The target was a spore coat protein from Bacillota.

Target sequence: MEQKNANLSERELMMDMLNSQKQLMSLYSLDLSEAACPKLRNTLGSLFSDVSNDQYKLWDLMNRKGYYPVDQAEKQKLDQAKQKAQQMKPTVN

Starting nanobody, numbered sequentially along the chain rather than by an antibody scheme: EVQLVESGGGLVQAGESLRLSCAASGSISNIIMMGWYRQPPGKQREGVAAIDRYLLAVYAESVKGRFAISKANAKNTVYLQMNSLRPEDTAVYYCKVLQTDGEYWGQGTQVTVSS

Folding the sequences together gives this model.
């Protein structure tokens, strides 16, 4: 099954962009916490929000393209969490 | 509803340079990311480089140090400067735009690098 390799470098490129946007958000967050000027604080907050929205839309596109496939170990963790949640709730037919 | 026009492709010798451009037009709104992808002969499409509205750029490992992406925000145009070209860079190069309403692709431009 090698057709999955078709999107690996696109997935990697988009992941790199997501990570770069995280770093930019971290920088704006730090700059905001150090800013004393109300206008500068408002500008930095707006920039942080804009990058956050862009990152979500990029993530959403990646998710819709299936670039976040559940690997086997992650699937096992998810299945175990579902089993625990069902054991804590009444069974609904 | 967004049209992308790529240009700058062609036939070159190994070690030479090319500059691709891609202009976006039509129903332009909030472009989140523009980028370049390529499809080598007999292979599947792969990512090359991308740049966002804040000019953060990312590159595939195989092109780092040789290719440079840039963006003219006022023109909604993205460029790919390709230096030190190798035969394995031969591919159809596609421009992509991610906008809030979706993903748009260009028709592609052929880049052929002979040894």
């Amino acid at each position: 099954m090698e057709q999955k390799n078709a999107n690996l470098s696109e997935r990697e490129l988009m992941m790199d962009m997501l990570n770069s946007q995280k770093q930019l958000m971290s920088l704006y967050s730090l700059d905001l916490s150090e800013a004393a000027c109300p206008k500068l604080r408002n500008t930095l907050g707006s920039l942080f929000s804009d990058v956050s929205n862009d990152q979500y839309k990029l993530w959403d596109l990646m998710n819709r393209k299936g670039y976040y496939p559940v690997d086997q170990a992650e699937k096992q963790k998810l299945d175990q969490a579902k089993q625990k949640a069902q054991q804590m709730k009444p069974t609904v037919n | 509803e967004v049209q992308l026009v790529e240009s700058g492709g062609g036939l070159v010798q190994a070690g030479e340079s090319l500059r691709l451009s891609c202009a976006a037009s039509g129903s332009i709104s909030n472009i989140i990311m523009m980028g370049w992808y390529r499809q080598p002969p007999g292979k599947q499409r792969e990512g090359v480089a991308a740049i966002d509205r804040y000019l953060l750029a990312v590159y595939a490992e195989s092109v780092k140090g040789r290719f440079a992406i840039s963006k003219a925000n006022a023109k909604n145009t993205v460029y790919l400067q390709m230096n030190s070209l190798r035969p394995e860079d031969t591919a159809v190069y596609y421009c992509k735009v991610l906008q809030t309403d979706g993903e748009y692709w260009g028709q592609g431009t052929q880049v052929t690098v002979s040894s």

All structures and binding effects described here were computed, and none was measured.

The first trial made the substitution Y54F in the binder's CDR2, where the tyrosine had rested against target L24, D50 and V51. Predicted binding was improved, and this design became the incumbent. The phenylalanine touched target D50, V51 and D54, and neighboring binder R53 settled against D54. These small rearrangements did not clearly explain the gain.

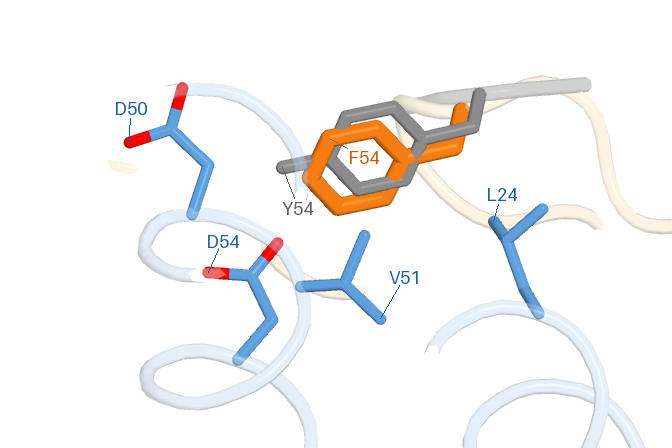
Y54F beside target L24, D50, V51 and D54, with the old side chain in gray, the new one in orange and target residues in blue. Dashes in these pictures mark polar contacts in a single prediction; some don't hold up in repeat predictions, and the text doesn't count them.

Trial 2 added A50F, also in CDR2, replacing an alanine that touched only target L13. Predicted binding was greatly improved, and the substitution was carried forward. The ring reached target E10 as well as L13, and binder framework residue Y37 gained a hydrogen bond to E10. Phenylalanine probably covered nonpolar helix surface that a methyl group could not reach.

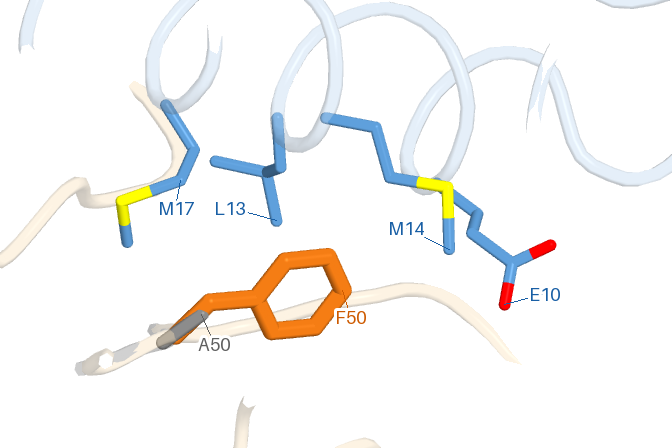
A50F with target E10, L13, M14 and M17.

In trial 3, E103W replaced a CDR3 glutamate that formed a salt bridge with target K65 but also lay near the like-charged target E10. The change was computed to be strongly unfavorable. Tryptophan only grazed target M14, and binder F50 lost its contact with E10. The salt bridge was apparently worth more than any relief from repulsion.

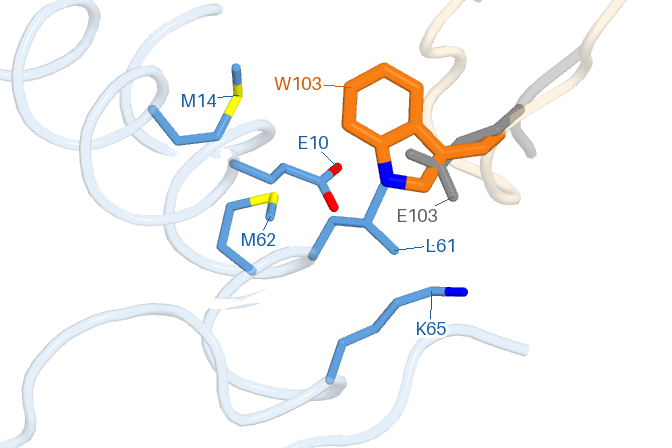
E103W with target E10, M14, L61 and K65.

Trial 4 tested F50V, shrinking the binder side chain that lay against target E10 and L13. Predicted binding was reduced, so F50 stayed. Valine kept only L13, although binder L56 picked up target M17. In this design, a smaller hydrophobic group seemed unable to cover the surface the ring had covered.

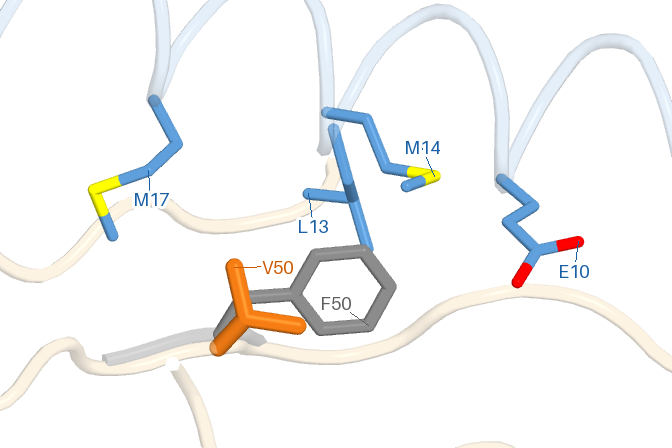
F50V with target E10, L13, M14 and M17.

Trial 5 made T100I in CDR3, where the threonine leaned on target K57. Predicted binding was essentially unchanged, and the incumbent stood. Isoleucine made the same contact, suggesting that the hydroxyl mattered little and that extra hydrocarbon found nothing new to bury.

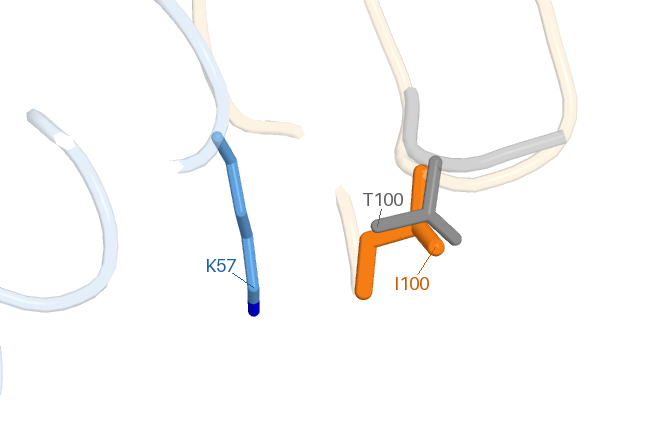
T100I beside target K57.

The substitution in trial 6 was F54I, at a binder ring that in the incumbent touched target L24, D50, V51 and D54. The computed effect was neutral, and F54 was retained. Isoleucine merely brushed L24, V51 and D54, while binder I32 gained contact with target L61. Close packing at position 54 therefore appeared dispensable.

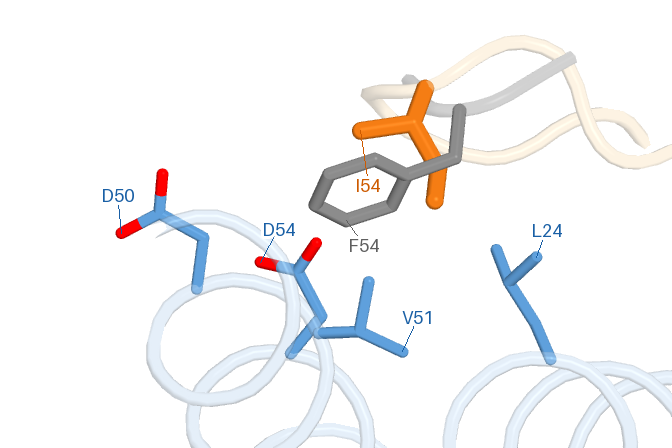
F54I with target L24, D50, V51 and D54.

Trial 7 reversed a charge in CDR2 with D52R. The aspartate had lain against target M17 and hydrogen-bonded to target Q21. Predicted binding was sharply reduced. Arginine kept M17 and formed a salt bridge with target D16, but the binder shifted on the target. Binder E46 reached target N7, while binder I32, M33 and Y37 lost interactions with target K57, M14 and E10, respectively. The long side chain probably could not fit without disturbing the rest of the interface.

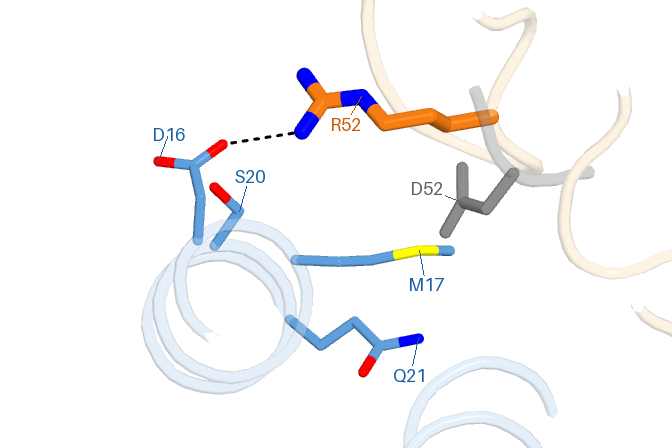
D52R with target D16, M17, S20 and Q21.

In trial 8, F50N put a small polar amide in place of the binder ring that contacted target E10 and L13. This was computed to be highly unfavorable. Asparagine touched only L13, and the hydrogen bond from binder Y37 to E10 disappeared. Burying an amide against leucine likely cost it its interactions with water and offered little in return.

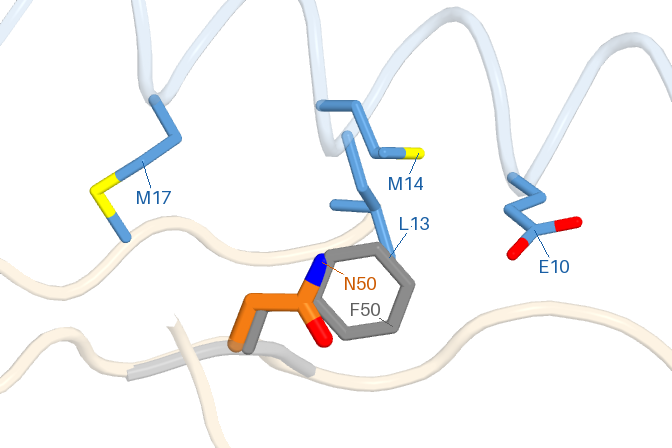
F50N with target E10, L13, M14 and M17.

Trial 9 tried Y59Q at a CDR2 tyrosine that only skimmed target L13. It left predicted binding about where it was and was not kept. Glutamine made equally slight contact, as expected for a position at the margin of the interface.

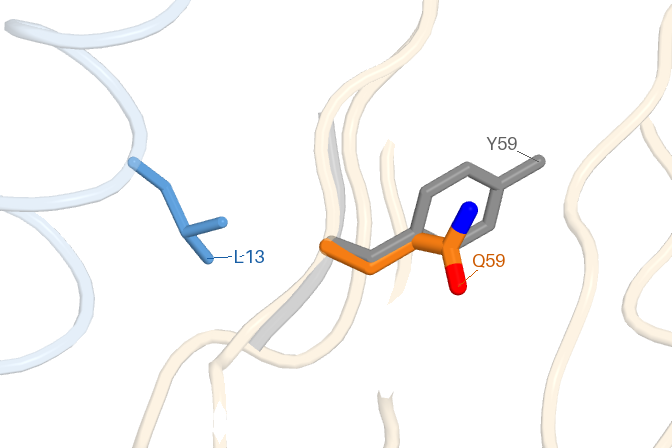
Y59Q near target L13.

Trial 10 made D52V, replacing the binder aspartate that touched target M17 and hydrogen-bonded to Q21. Predicted binding was effectively unchanged, so D52 remained. Valine kept M17 but could not form the hydrogen bond, and binder M33 and T100 lost contact with target M17 and K57, respectively. Taken with the arginine result, this suggested that a compact side chain mattered more here than the bond to Q21.

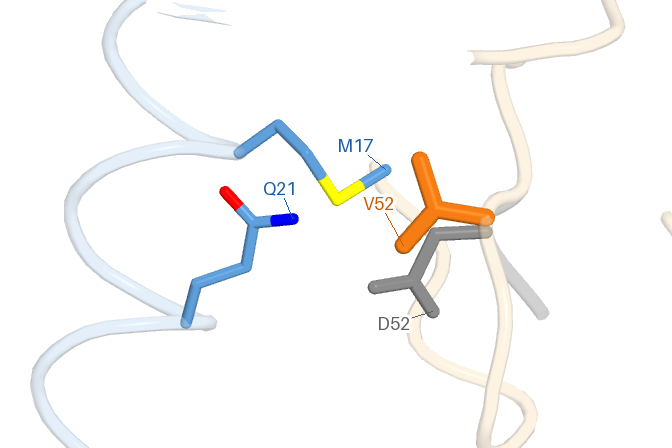
D52V with target M17 and Q21.

Trial 11 introduced L98F in CDR3, where the incumbent's leucine rested on target L61. Predicted binding was improved, making this design the new incumbent. Phenylalanine kept L61 and extended to target E10 and M14. Binder I32 gained target L61, and binder M33 traded target M17 for L58. The larger ring plausibly filled space between the helical segments carrying M14 and L61, both good nonpolar partners for it.

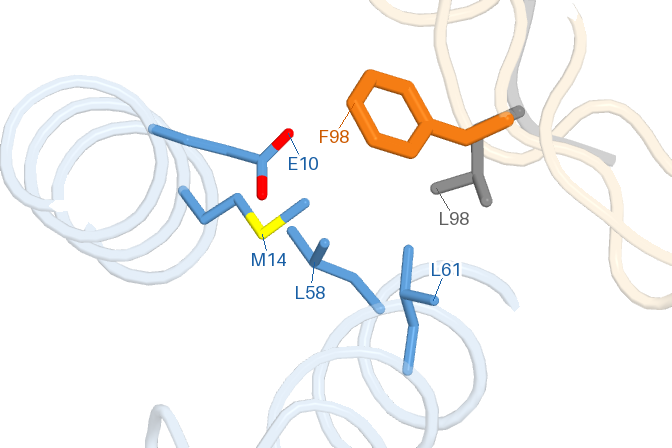
L98F with target E10, M14, L58 and L61.

In trial 12, K96Y replaced a CDR3 lysine that formed a salt bridge with target E10 while sitting near the like-charged target K65. The substitution was computed to be neutral and was set aside. Tyrosine made only glancing contact with target M14 and L61, and binder I32, M33 and F98 rearranged their contacts. Losing an attraction and a repulsion together may have roughly balanced out.

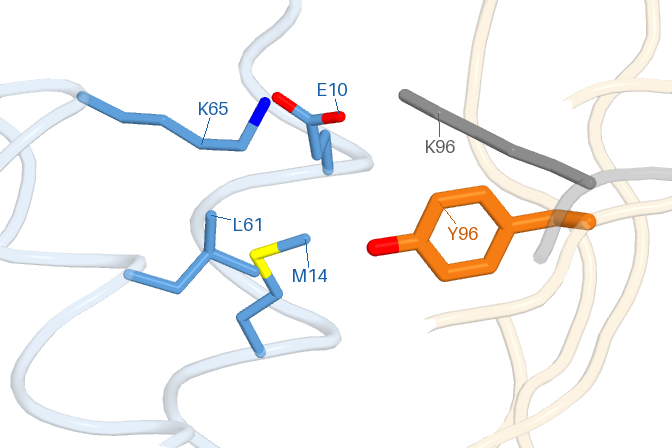
K96Y with target E10, M14, L61 and K65.

Trial 13 repeated F50V, now in the design carrying F98, where binder F50 touched target E10, L13 and M14. This time predicted binding was about unchanged, and the incumbent kept F50. Valine again contacted only L13, and binder E103 gained packing against target K65. Because F98 also covered E10 and M14, it may have cushioned the loss of the ring. A substitution's effect can depend on its neighbors.

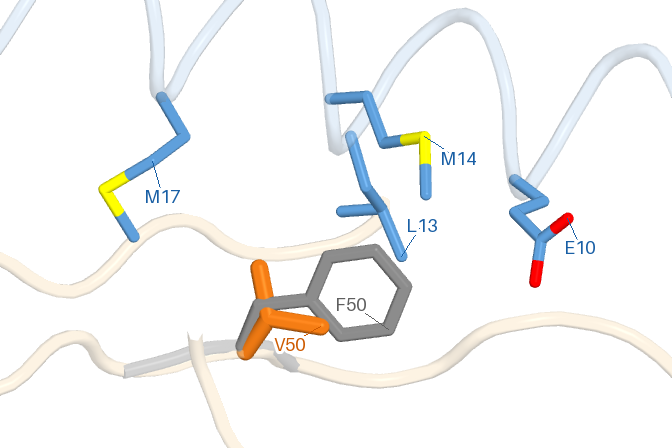
F50V in the F98 design, with target E10, L13, M14 and M17.

Trial 14 placed a positive charge at the same site with F50R, removing the ring from target E10, L13 and M14. The substitution was computed to be strongly unfavorable. The model could not place the binder reliably, so no new contacts could be read from it. Despite the nearby acidic E10, a charged group presumably suited this largely nonpolar patch poorly, in line with the asparagine result.

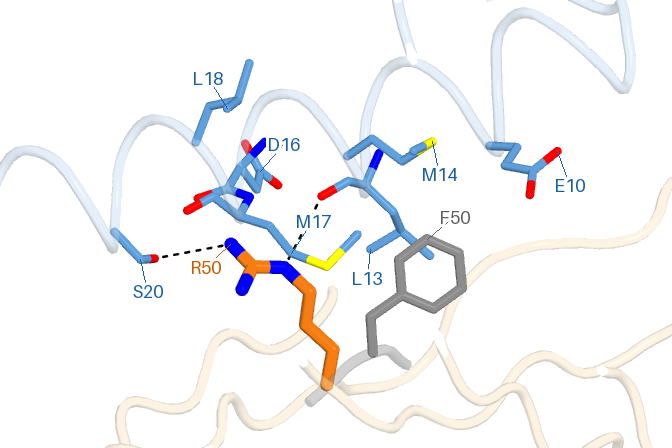
F50R with target E10, L13, M14, D16 and M17.

Trial 15 tested E103L at the binder glutamate that paired with target K65 and lay near E10. Predicted binding was greatly reduced. Leucine found target L61, but the binder shifted and its F98 lost contact with E10. Two quite different hydrophobic replacements had now fared badly, suggesting that the charge pair with K65 helped hold CDR3 in position.

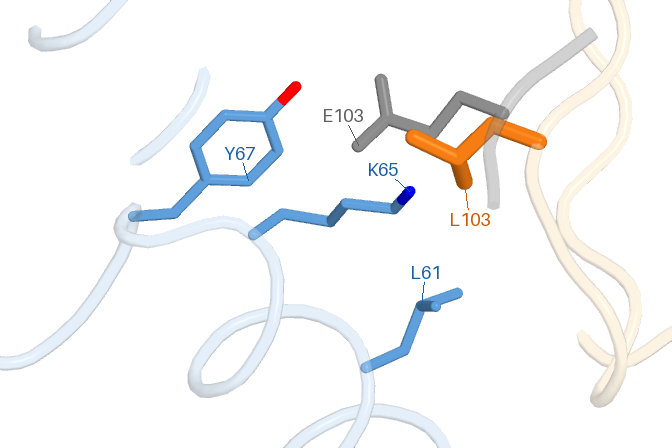
E103L with target L61, K65 and Y67.

In trial 16, F54K replaced the binder ring lying on target L24, D50, V51 and D54. Predicted binding stayed about the same, and the substitution was not adopted. Lysine lay along L24, D50 and V51, and both it and binder R53 formed salt bridges with D50. Such pairs, if exposed to water, often yield little net gain, which may have been the case here.

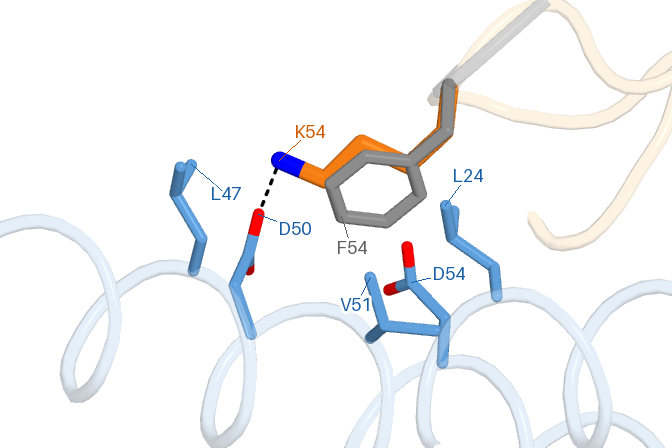
F54K with target L24, L47, D50, V51 and D54.

Trial 17 retested F54I in the design carrying F98, with the binder phenylalanine still against target L24, D50, V51 and D54. Again the computed effect was neutral, and the incumbent stood. Isoleucine made only light contact with L24, V51 and D54, while binder M33 regained target M17. The tolerance at position 54 thus held in both backgrounds.

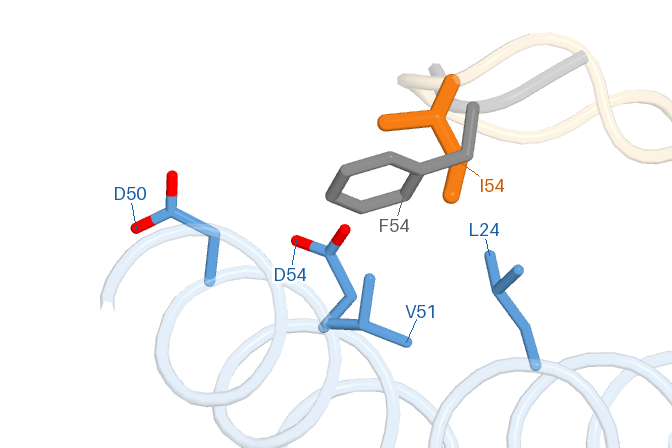
F54I in the F98 design, with target L24, D50, V51 and D54.

Trial 18 made F54Y, restoring the starting residue where the binder's phenylalanine touched target L24, D50, V51 and D54. Predicted binding was essentially unchanged, so F54 stayed. Tyrosine kept those contacts and added hydrogen bonds to D54 and to the backbone of D50 and V51, while binder R53 lost its packing on D54. The new bonds may only have replaced bonds to water. The advantage of phenylalanine in the first trial evidently did not carry over to this background.

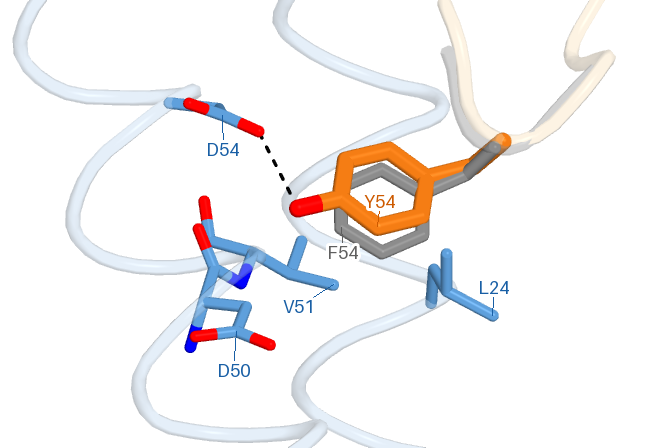
F54Y with target L24, D50, V51 and D54.

The best design overall was the incumbent from trial 11, carrying A50F, Y54F and L98F. Its predicted binding was greatly improved over the start, and its interface was modelled with confidence.

Final sequence: EVQLVESGGGLVQAGESLRLSCAASGSISNIIMMGWYRQPPGKQREGVAFIDRFLLAVYAESVKGRFAISKANAKNTVYLQMNSLRPEDTAVYYCKVFQTDGEYWGQGTQVTVSS

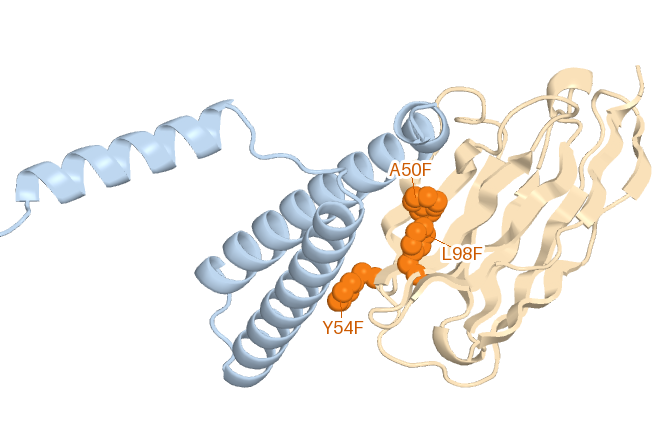
The final complex, with the target in pale blue, the binder in pale orange and the side chains that differ from the start as orange spheres.

The predictions favored a binder that covered the helical surface around target E10, L13, M14 and L61 with large nonpolar side chains. Phenylalanine did this best among the residues tried at binder positions 50 and 98, although valine sufficed at 50 once F98 was present. They also favored glutamate at binder position 103, paired with target K65, and a compact residue such as aspartate or valine at 52, against target M17. Binder I32, M33, Y37, G47, R53, L56 and V58 made further contacts but were never substituted, so their preferences remained untested.

Binder positions 59, 96 and 100 tolerated the substitutions tried, and position 54 accepted aromatic, aliphatic and basic side chains in the later designs. The changes to avoid, according to the predictions, were a polar or charged residue at 50, a long basic side chain at 52, and a hydrophobic replacement for E103. Added salt bridges and hydrogen bonds did not by themselves improve predicted binding, whereas the clearest gains came with broader coverage of the target's nonpolar surface.